RecX is a bacterial regulatory protein that restrains the recombination protein RecA. The site considered here is a mostly helical surface, where aromatic and aliphatic side chains lie among polar and charged ones.

Target sequence: MDEFEKFYNKTLRFLSYRPRSEKELRDKLKKKKTSGEIINKIILRLKENNFINDEEFVKWWIEQRTTFKPRSFRLIKMELKQKGVSNDLIEKVIDDLRLTIDDLKSAKKLIQKRLSRYKNLPREKKFQKIARFLSSRGFDYDIIKEIFKSYK

Starting minibinder, 70 residues: GEEELEREIKKALKLAAKVVKEMKASKDPYKVLKDYAKGLNPLEKIVLAIEVNKVVLTRPEEISAVVDPQ

Computed backbone of the complex, before any changes:
């Protein structure tokens, strides 16, 4: 009784920071050495109260990665897979919402905020910084090269 | 126990739904959120943050900071 309530409240606190996938919650509870029976009970109750839903999590994650923290589509998919979301669910959400993810547009949006950081750097170092930054956000060389051509 | 916790969660969900509805209708959603949060117990604050993060197109850290400041 007290163990269920203790861990249930911990998952609610974890969820209060941001939406989570079912896998994220299961992994969190496993790290706290919660029994499988209690984990399953907690997950069931969270679903019953609509505190978790992996389809809604995918919608939310894509929105974060396209609107607020732009990333390439390849990286977005990799992140979702790491959170336990199948390719089938990702494609279902994209189809249902008729989403178009434009990597060049996303990269342009992302670099626009950082241009001032590089203004006093030599040209070669500007390219190096831009390439490293955009690569860390999942953009391939063709996108990086296109951005640098338009930025001089 | 579990039954008492579930009762408190159901109450908190009802309140959160009301707050979200008022936020959607407001010119200043964060003021609505802040004003409601002042009088809430810890569980109510947690549930409110969960529910607001689902429907508000904002960064989650902004919601948590308004509802449950350090």
């Amino acid at each position: 009784m007290d163990e269920f309530e203790k861990f249930y409240n911990k998952t609610l606190r974890f969820l209060s920071y941001r939406p989570r996938s079912e896998k994220e919650l299961r992994d969190k509870l496993k790290k706290k050495k919660t029994s499988g029976e209690i984990i399953n009970k907690i997950i069931l109750r969270l679903k019953e109260n609509n505190f978790i839903n992996d389809e809604e999590f995918v919608k939310w994650w894509i929105e974060q990665r396209t609107t607020f923290k732009p990333r390439s589509f390849r990286l977005i998919k990799m992140e979702l897979k790491q959170k336990g979301v199948s390719n089938d669910l990702i494609e279902k959400v994209i189809d249902d919402l008729r989403l178009t993810i434009d990597d060049l547009k996303s990269a342009k949006k992302l670099i626009q905020k950082r241009l001032s950081r590089y203004k006093n750097l030599p040209r070669e170092k500007k390219f190096q910084k831009i390439a490293r930054f955009l690569s860390s956000r999942g953009f391939d060389y063709d996108i990086i090269k296109e951005i640098f051509k338009s930025y001089k | 126990g579990e039954e008492e916790l579930e009762r408190e969660i159901k109450k908190a969900l009802k309140l959160a739904a009301k707050v979200v509805k008022e936020m959607k209708a407001s010119k200043d959603p964060y003021k609505v959120l802040k004003d409601y949060a002042k009088g809430l117990n810890p569980l109510e604050k947690i549930v409110l943050a969960i529910e607001v993060n689902k429907v508000v197109l904002t960064r989650p850290e902004e919601i948590s900071a308004v509802v449950d400041p350090q």

The binder meets the site with helices 1, 3 and 4 and nearby loops. Each design makes one or more replacements in the parent, meaning the best design so far. All structures are computed, and every verdict on binding comes from a prediction of the interface rather than a measurement.

## Design 1: V47W

Val47, in the binder's helix 3, rests against the target's Phe51. With tryptophan here, the binder is predicted to underperform the parent by a wide margin. No reliable bound arrangement emerges, possibly because the double ring cannot fit where valine sits.

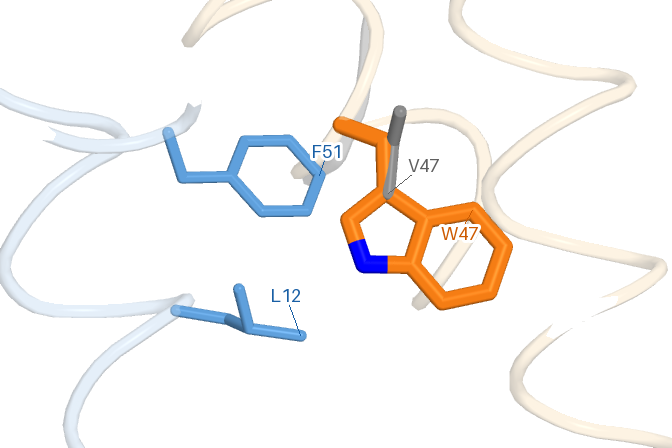
V47W beside target Leu12 and Phe51, with the old side chain in gray, the new one in orange and target residues in blue. Here and below, any dashes link polar atoms that lie close in one sampled model; the text counts only contacts that most of the models share.

## Design 2: L57P

The binder's loop residue Leu57 lies against the target's Glu63. As far as predicted binding goes, L57P is neutral, and the parent stays. Proline only grazes target Glu63 and Phe68, suggesting that the leucine contact contributes little.

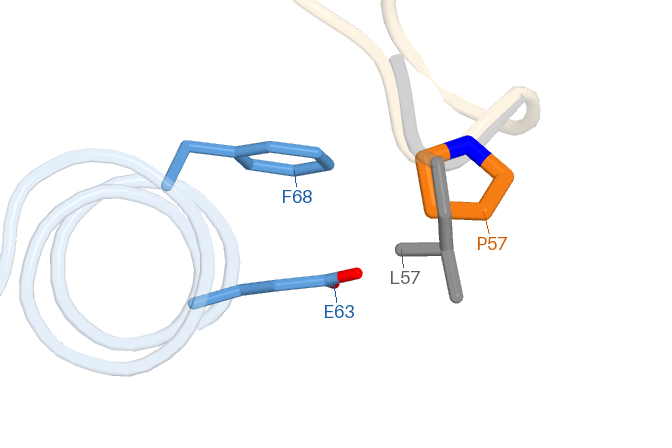
L57P with target Glu63 and Phe68.

## Design 3: E2Y/L13M/I50Y

In helix 1, binder Glu2 touches target Phe4 and forms salt bridges with Lys41 and Arg45, while binder Leu13 meets target Asn49 and Phe51. Ile50, in helix 3, nestles among the target's Leu12, Leu15, Ser16 and Phe51. Going by the prediction, E2Y/L13M/I50Y probably impairs binding severely. The binder has no dependable placement. Crowding by Tyr50 is plausible, but the three effects cannot be separated.

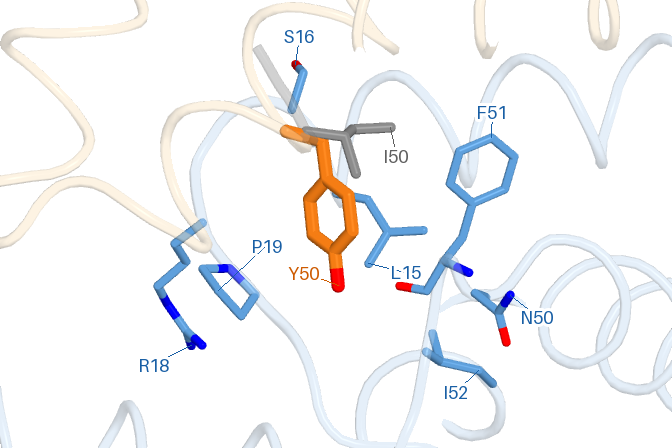
I50Y laid onto the parent's pose, near target Leu15, Ser16 and Phe51.

## Design 4: T58L/R59P

In the binder's loop after helix 3, Thr58 brushes target Gln64 and Phe68, and Arg59 leans on that same phenylalanine. For the binder carrying T58L/R59P, predicted association is favored over the parent, so both replacements carry forward.

Pro59 keeps the Phe68 contact, while Leu58 has no lasting partner. Binder Asn53 gains packing with target Pro19 and a backbone hydrogen bond to Trp60, and binder Val56 reaches target Phe68. Binder Pro60 and Ser64 lose their respective contacts with target Arg18 and Ser16. The pair may settle the loop into a more suitable shape.

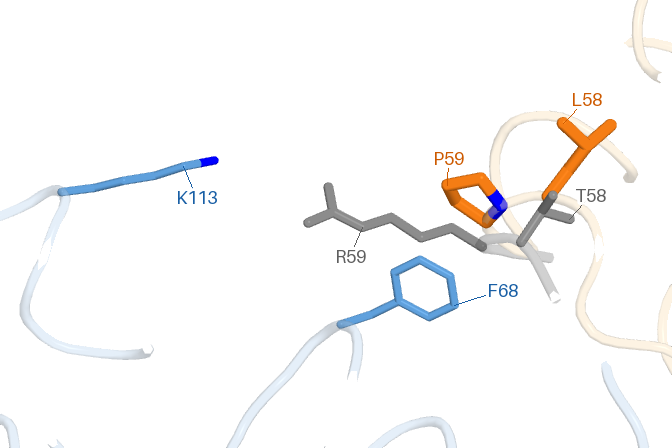
T58L/R59P with target Phe68 and Lys113.

## Design 5: V56M/S64I

The binder's loop residue Val56 sits against target Glu63 and Phe68, and its Ser64, in helix 4, skims target Tyr17. After V56M/S64I, the binder is expected to hold on more loosely than the parent does. Ile64 contacts target Ser16 and Tyr17, and binder residues 57, 58 and 60 gain contacts, but Met56 has no stable one. These mixed changes do not clearly explain the decline.

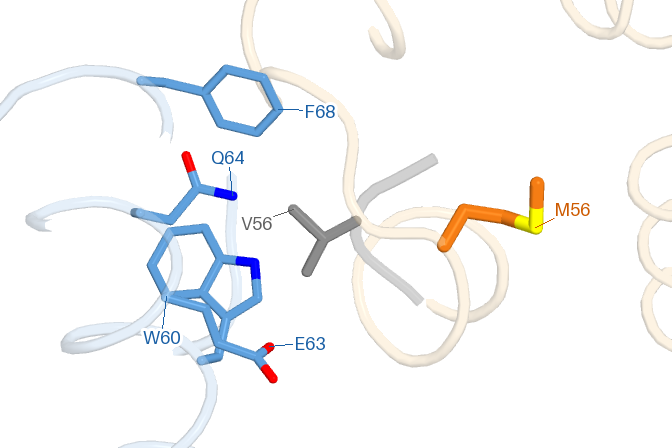
V56M with target Trp60, Glu63, Gln64 and Phe68.

## Design 6: E2F/S64Y/Q70W

Binder Glu2 pairs with the target's Lys41 and Arg45, touches Phe4 and makes a backbone hydrogen bond to Glu5. Binder Ser64 and the terminal Gln70 just reach target Tyr17 and Arg13, respectively. With all three made aromatic, the binder underperforms the parent in the prediction.

Phe2 lies against target Phe4 and Arg45, Tyr64 touches and hydrogen-bonds to target Tyr17, and Trp70 meets target Arg13. The added packing evidently falls short, though the contacts do not reveal which replacement is responsible.

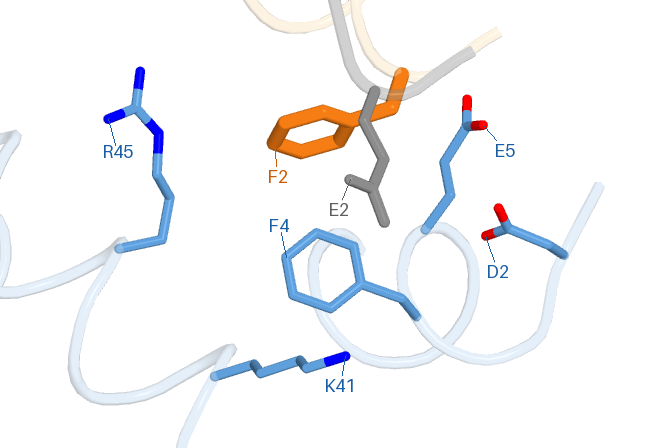
E2F with target Phe4, Lys41 and Arg45.

## Design 7: I50Q

Binder Ile50 occupies the largely hydrophobic patch formed by target Leu12, Leu15, Ser16 and Phe51. For predicted binding, I50Q is highly detrimental. No convincing complex forms in the model. Glutamine's amide likely pays a price for leaving water to sit among side chains that offer few hydrogen bonds.

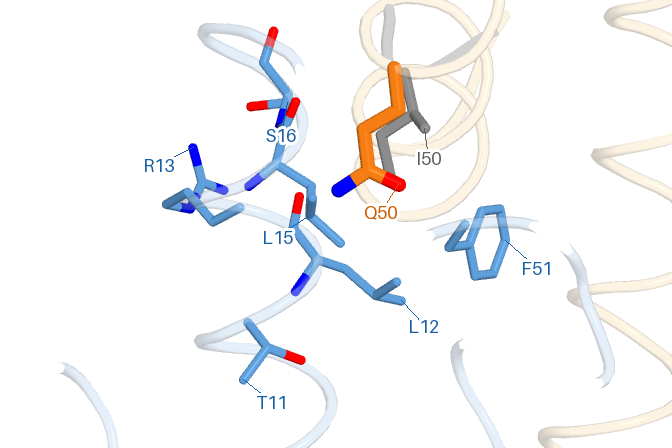
I50Q laid onto the parent's pose, among target Leu12, Leu15, Ser16 and Phe51.

## Design 8: E2Y/L40M/V56M

Binder Glu2 has its salt bridges to target Lys41 and Arg45, but also lies near the target's negatively charged Asp2. In the binder's loops, Leu40 has no regular target contact, and Val56 meets target Glu63 and Phe68. The modelling indicates that E2Y/L40M/V56M probably improves binding, and this becomes the parent.

Tyr2 rests against target Phe4 and Arg45 and hydrogen-bonds to the arginine. Neither methionine consistently touches the target. Binder Leu57 and Pro60 gain packing with target Glu63 and Arg18, respectively, and binder Leu58 gains a backbone hydrogen bond to target Gln64. The benefit could come from the tyrosine, the adjusted loop or both.

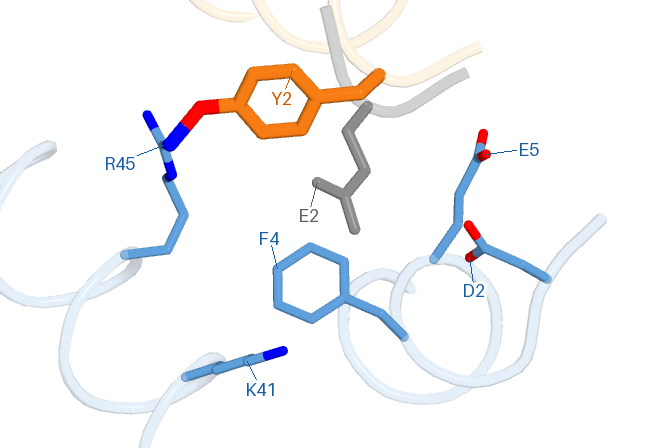
E2Y with target Asp2, Phe4, Lys41 and Arg45.

## Design 9: Y2W

The binder's Tyr2 offers a ring to target Phe4 and a hydrogen bond to Arg45. For the binder carrying Y2W, computed association is strongly disfavored relative to the parent. Tryptophan still touches both residues and adds target Tyr8, but loses the hydrogen bond. That loss, or an awkward fit of the larger ring, may outweigh the extra contact.

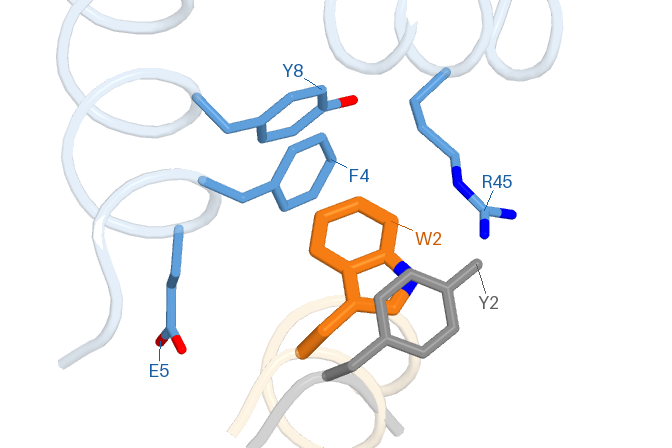
Y2W with target Phe4, Glu5, Tyr8 and Arg45.

## Design 10: I46Q/K54S/P60I

In binder helix 3, Ile46 lies on target Leu12 and Arg13, and Lys54 hydrogen-bonds to the backbone of target Asn50. Pro60, in helix 4, meets target Arg18 and Trp60. After I46Q/K54S/P60I, the binder is predicted to hold on far more loosely than the parent does. Its position on the target becomes uncertain. Lost hydrophobic packing, serine's short reach and a changed start to helix 4 could all contribute.

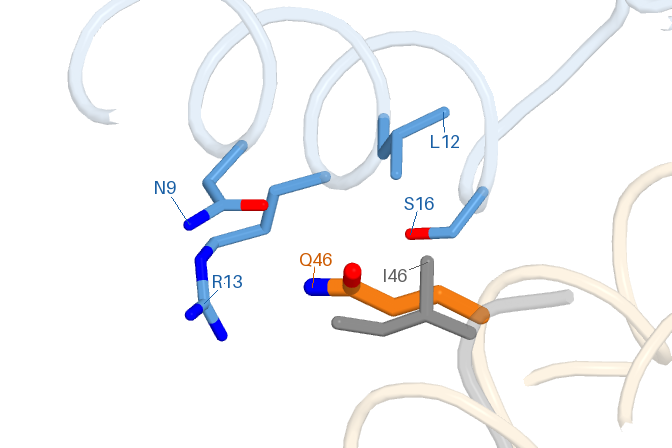
I46Q laid onto the parent's pose, near target Leu12, Arg13 and Ser16.

## Design 11: Y2T/I50A/K54S

Three binder side chains get smaller: Tyr2, beside target Phe4 and Arg45; Ile50, in the hydrophobic patch; and Lys54, bonded to the backbone of target Asn50. Assessed computationally, this binder greatly underperforms the parent.

Thr2 keeps only target Phe4. Ala50 retains target Leu15 and Phe51 but loses Leu12 and Ser16, and Ser54 merely brushes target Pro19. The shorter side chains probably leave the interface underfilled, although the share of each is unknown.

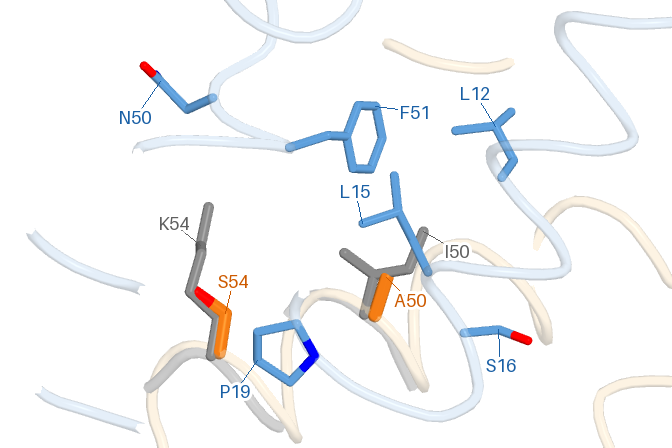
I50A/K54S with target Leu12, Leu15, Pro19, Asn50 and Phe51.

## Design 12: A49T/P59S

Ala49, in binder helix 3, sits against target Ser16, and the binder's Pro59 against target Phe68. As far as modelled binding goes, A49T/P59S is very detrimental. No trustworthy binding mode appears. Branched threonine may crowd a close approach, or serine may loosen a loop that proline restrains.

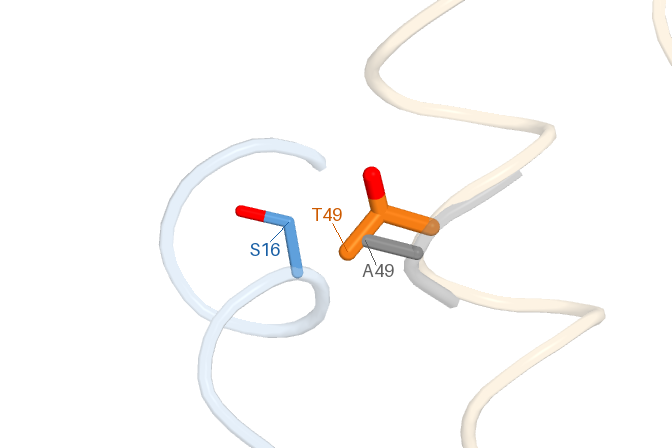
A49T with target Ser16.

## Design 13: L13P/V47R/E61K

Binder Leu13 and Val47 both contact target Phe51, while Glu61, in helix 4, lightly touches target Lys69. By the prediction, L13P/V47R/E61K probably impairs binding greatly. The binder cannot be placed with confidence, and each change offers a possible cause. Proline can disrupt helix 1, arginine brings bulk and charge to a hydrophobic contact, and Lys61 may repel the target's lysine.

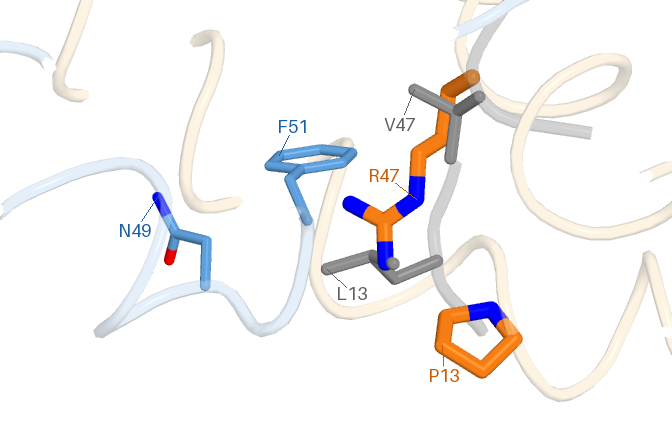
L13P/V47R with target Asn49 and Phe51.

## Design 14: E6W/I50Y/P59N

Glu6, in binder helix 1, forms a salt bridge with target Arg45. Binder Ile50 fills the hydrophobic patch, and Pro59 meets target Phe68. For the binder carrying E6W/I50Y/P59N, predicted association is heavily disfavored relative to the parent. As with the earlier Tyr50 design, there is no well-defined complex. This fits limited room at position 50, but the other replacements may matter too.

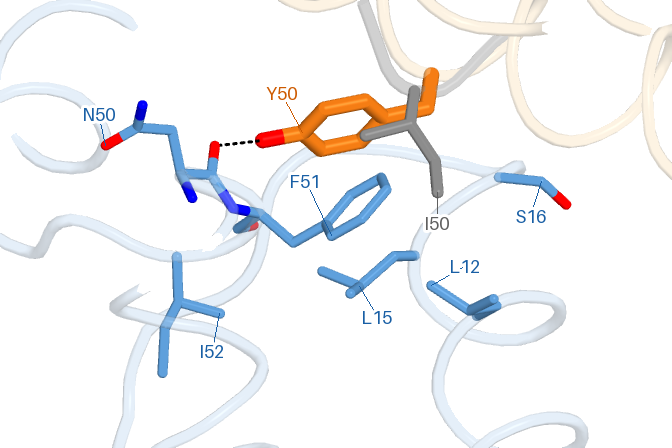
I50Y with target Leu12, Leu15, Ser16 and Phe51.

## Design 15: L57Y

In the current parent, the binder's Leu57 touches target Trp60 and Glu63. After L57Y, the binder is expected to hold on about as tightly as the parent does, so leucine stays. Tyrosine has the same partners, suggesting that this loop position has room for a ring but gains little from it.

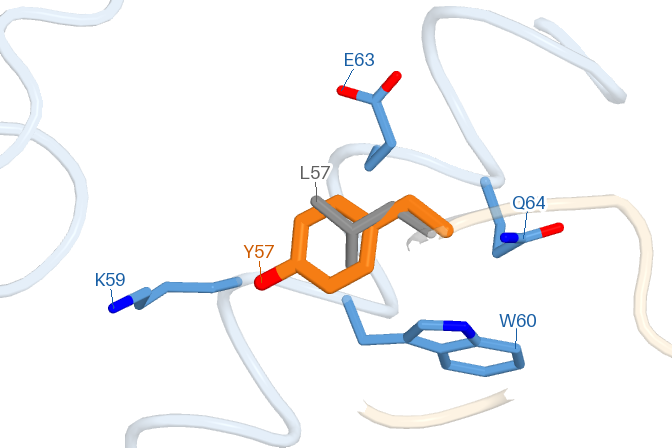
L57Y with target Lys59, Trp60, Glu63 and Gln64.

## Design 16: D68Y

Asp68, in the binder's C-terminal tail, has no persistent target contact in the parent. With D68Y, the binder is predicted to outperform the parent by a wide margin, and the replacement is kept.

Tyr68 lies against target Ser16 and Tyr17 and hydrogen-bonds to the serine, while binder Ser64 gains packing with target Tyr17. By combining a broad ring with a polar hydroxyl, tyrosine likely anchors the tail beside the hydrophobic patch.

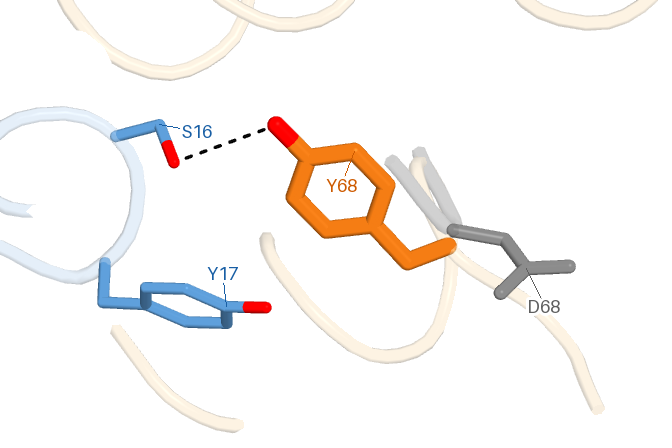
D68Y with target Ser16 and Tyr17.

## Design 17: Y2E/L57R

Binder Tyr2 contacts target Phe4 and Arg45, and binder Leu57 now rests on target Glu63 and Phe68. Y2E/L57R probably makes no difference to predicted binding, and the parent is retained.

Glu2 keeps target Phe4 and restores salt bridges to Lys41 and Arg45, though it again sits near the like-charged Asp2. Arg57 keeps only target Glu63. Charge pairing may substitute for tyrosine's contacts, unless the two replacements simply offset each other.

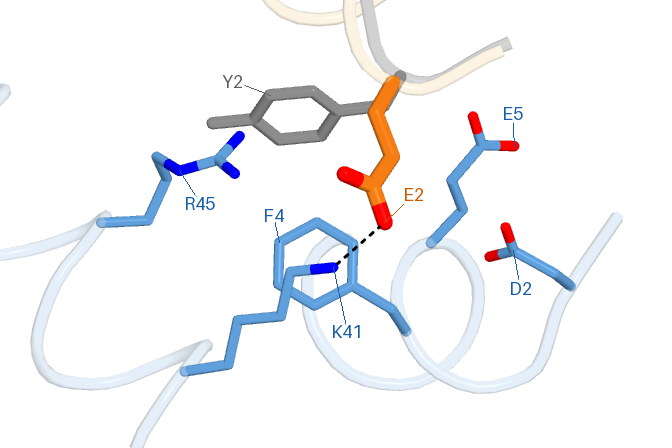
Y2E with target Asp2, Phe4, Lys41 and Arg45.

## What RecX wants from a binder

The best overall is design 16, which carries E2Y/L40M/V56M/T58L/R59P/D68Y and is predicted to bind far better than the start, with a confidently modelled interface.

Final sequence: GYEELEREIKKALKLAAKVVKEMKASKDPYKVLKDYAKGMNPLEKIVLAIEVNKVMLLPPEEISAVVYPQ

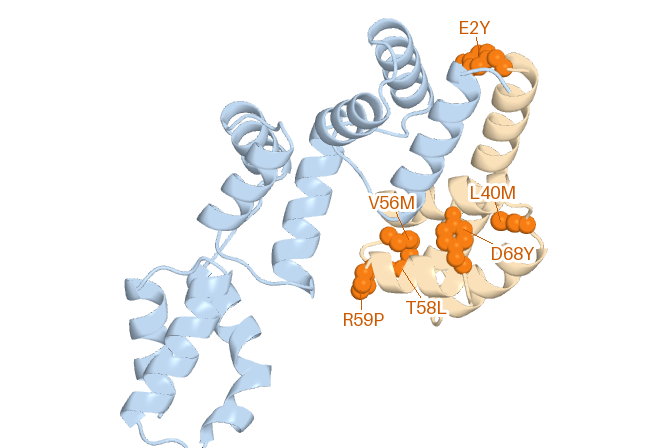
The whole final complex, with the target in pale blue, the binder in pale orange and side chains that differ from the start as orange spheres.

The predictions favor medium-sized aliphatic side chains over the target's Leu12, Leu15 and Phe51. Binder Val47 and Ile50 have the most direct support, with Ile9, Leu13 and Ile46 completing the packing. Beside them, binder Asn53 and Lys54 supply hydrogen bonds to the target's backbone.

Around this center, the clearest gain comes from tyrosine at binder position 68, facing target Ser16 and Tyr17. The binder's Leu58 and Pro59 are favored as a pair near target Phe68. Binder position 2 appears to suit tyrosine or glutamate, both of which make a polar link to target Arg45, while position 57 tolerates varied side chains.

The predictions argue against tryptophan at binder position 2 or 47 and glutamine at 50. Alanine and tyrosine at 50, proline within helix 1 and small polar residues at 59 also look best avoided, although each appears only alongside other replacements.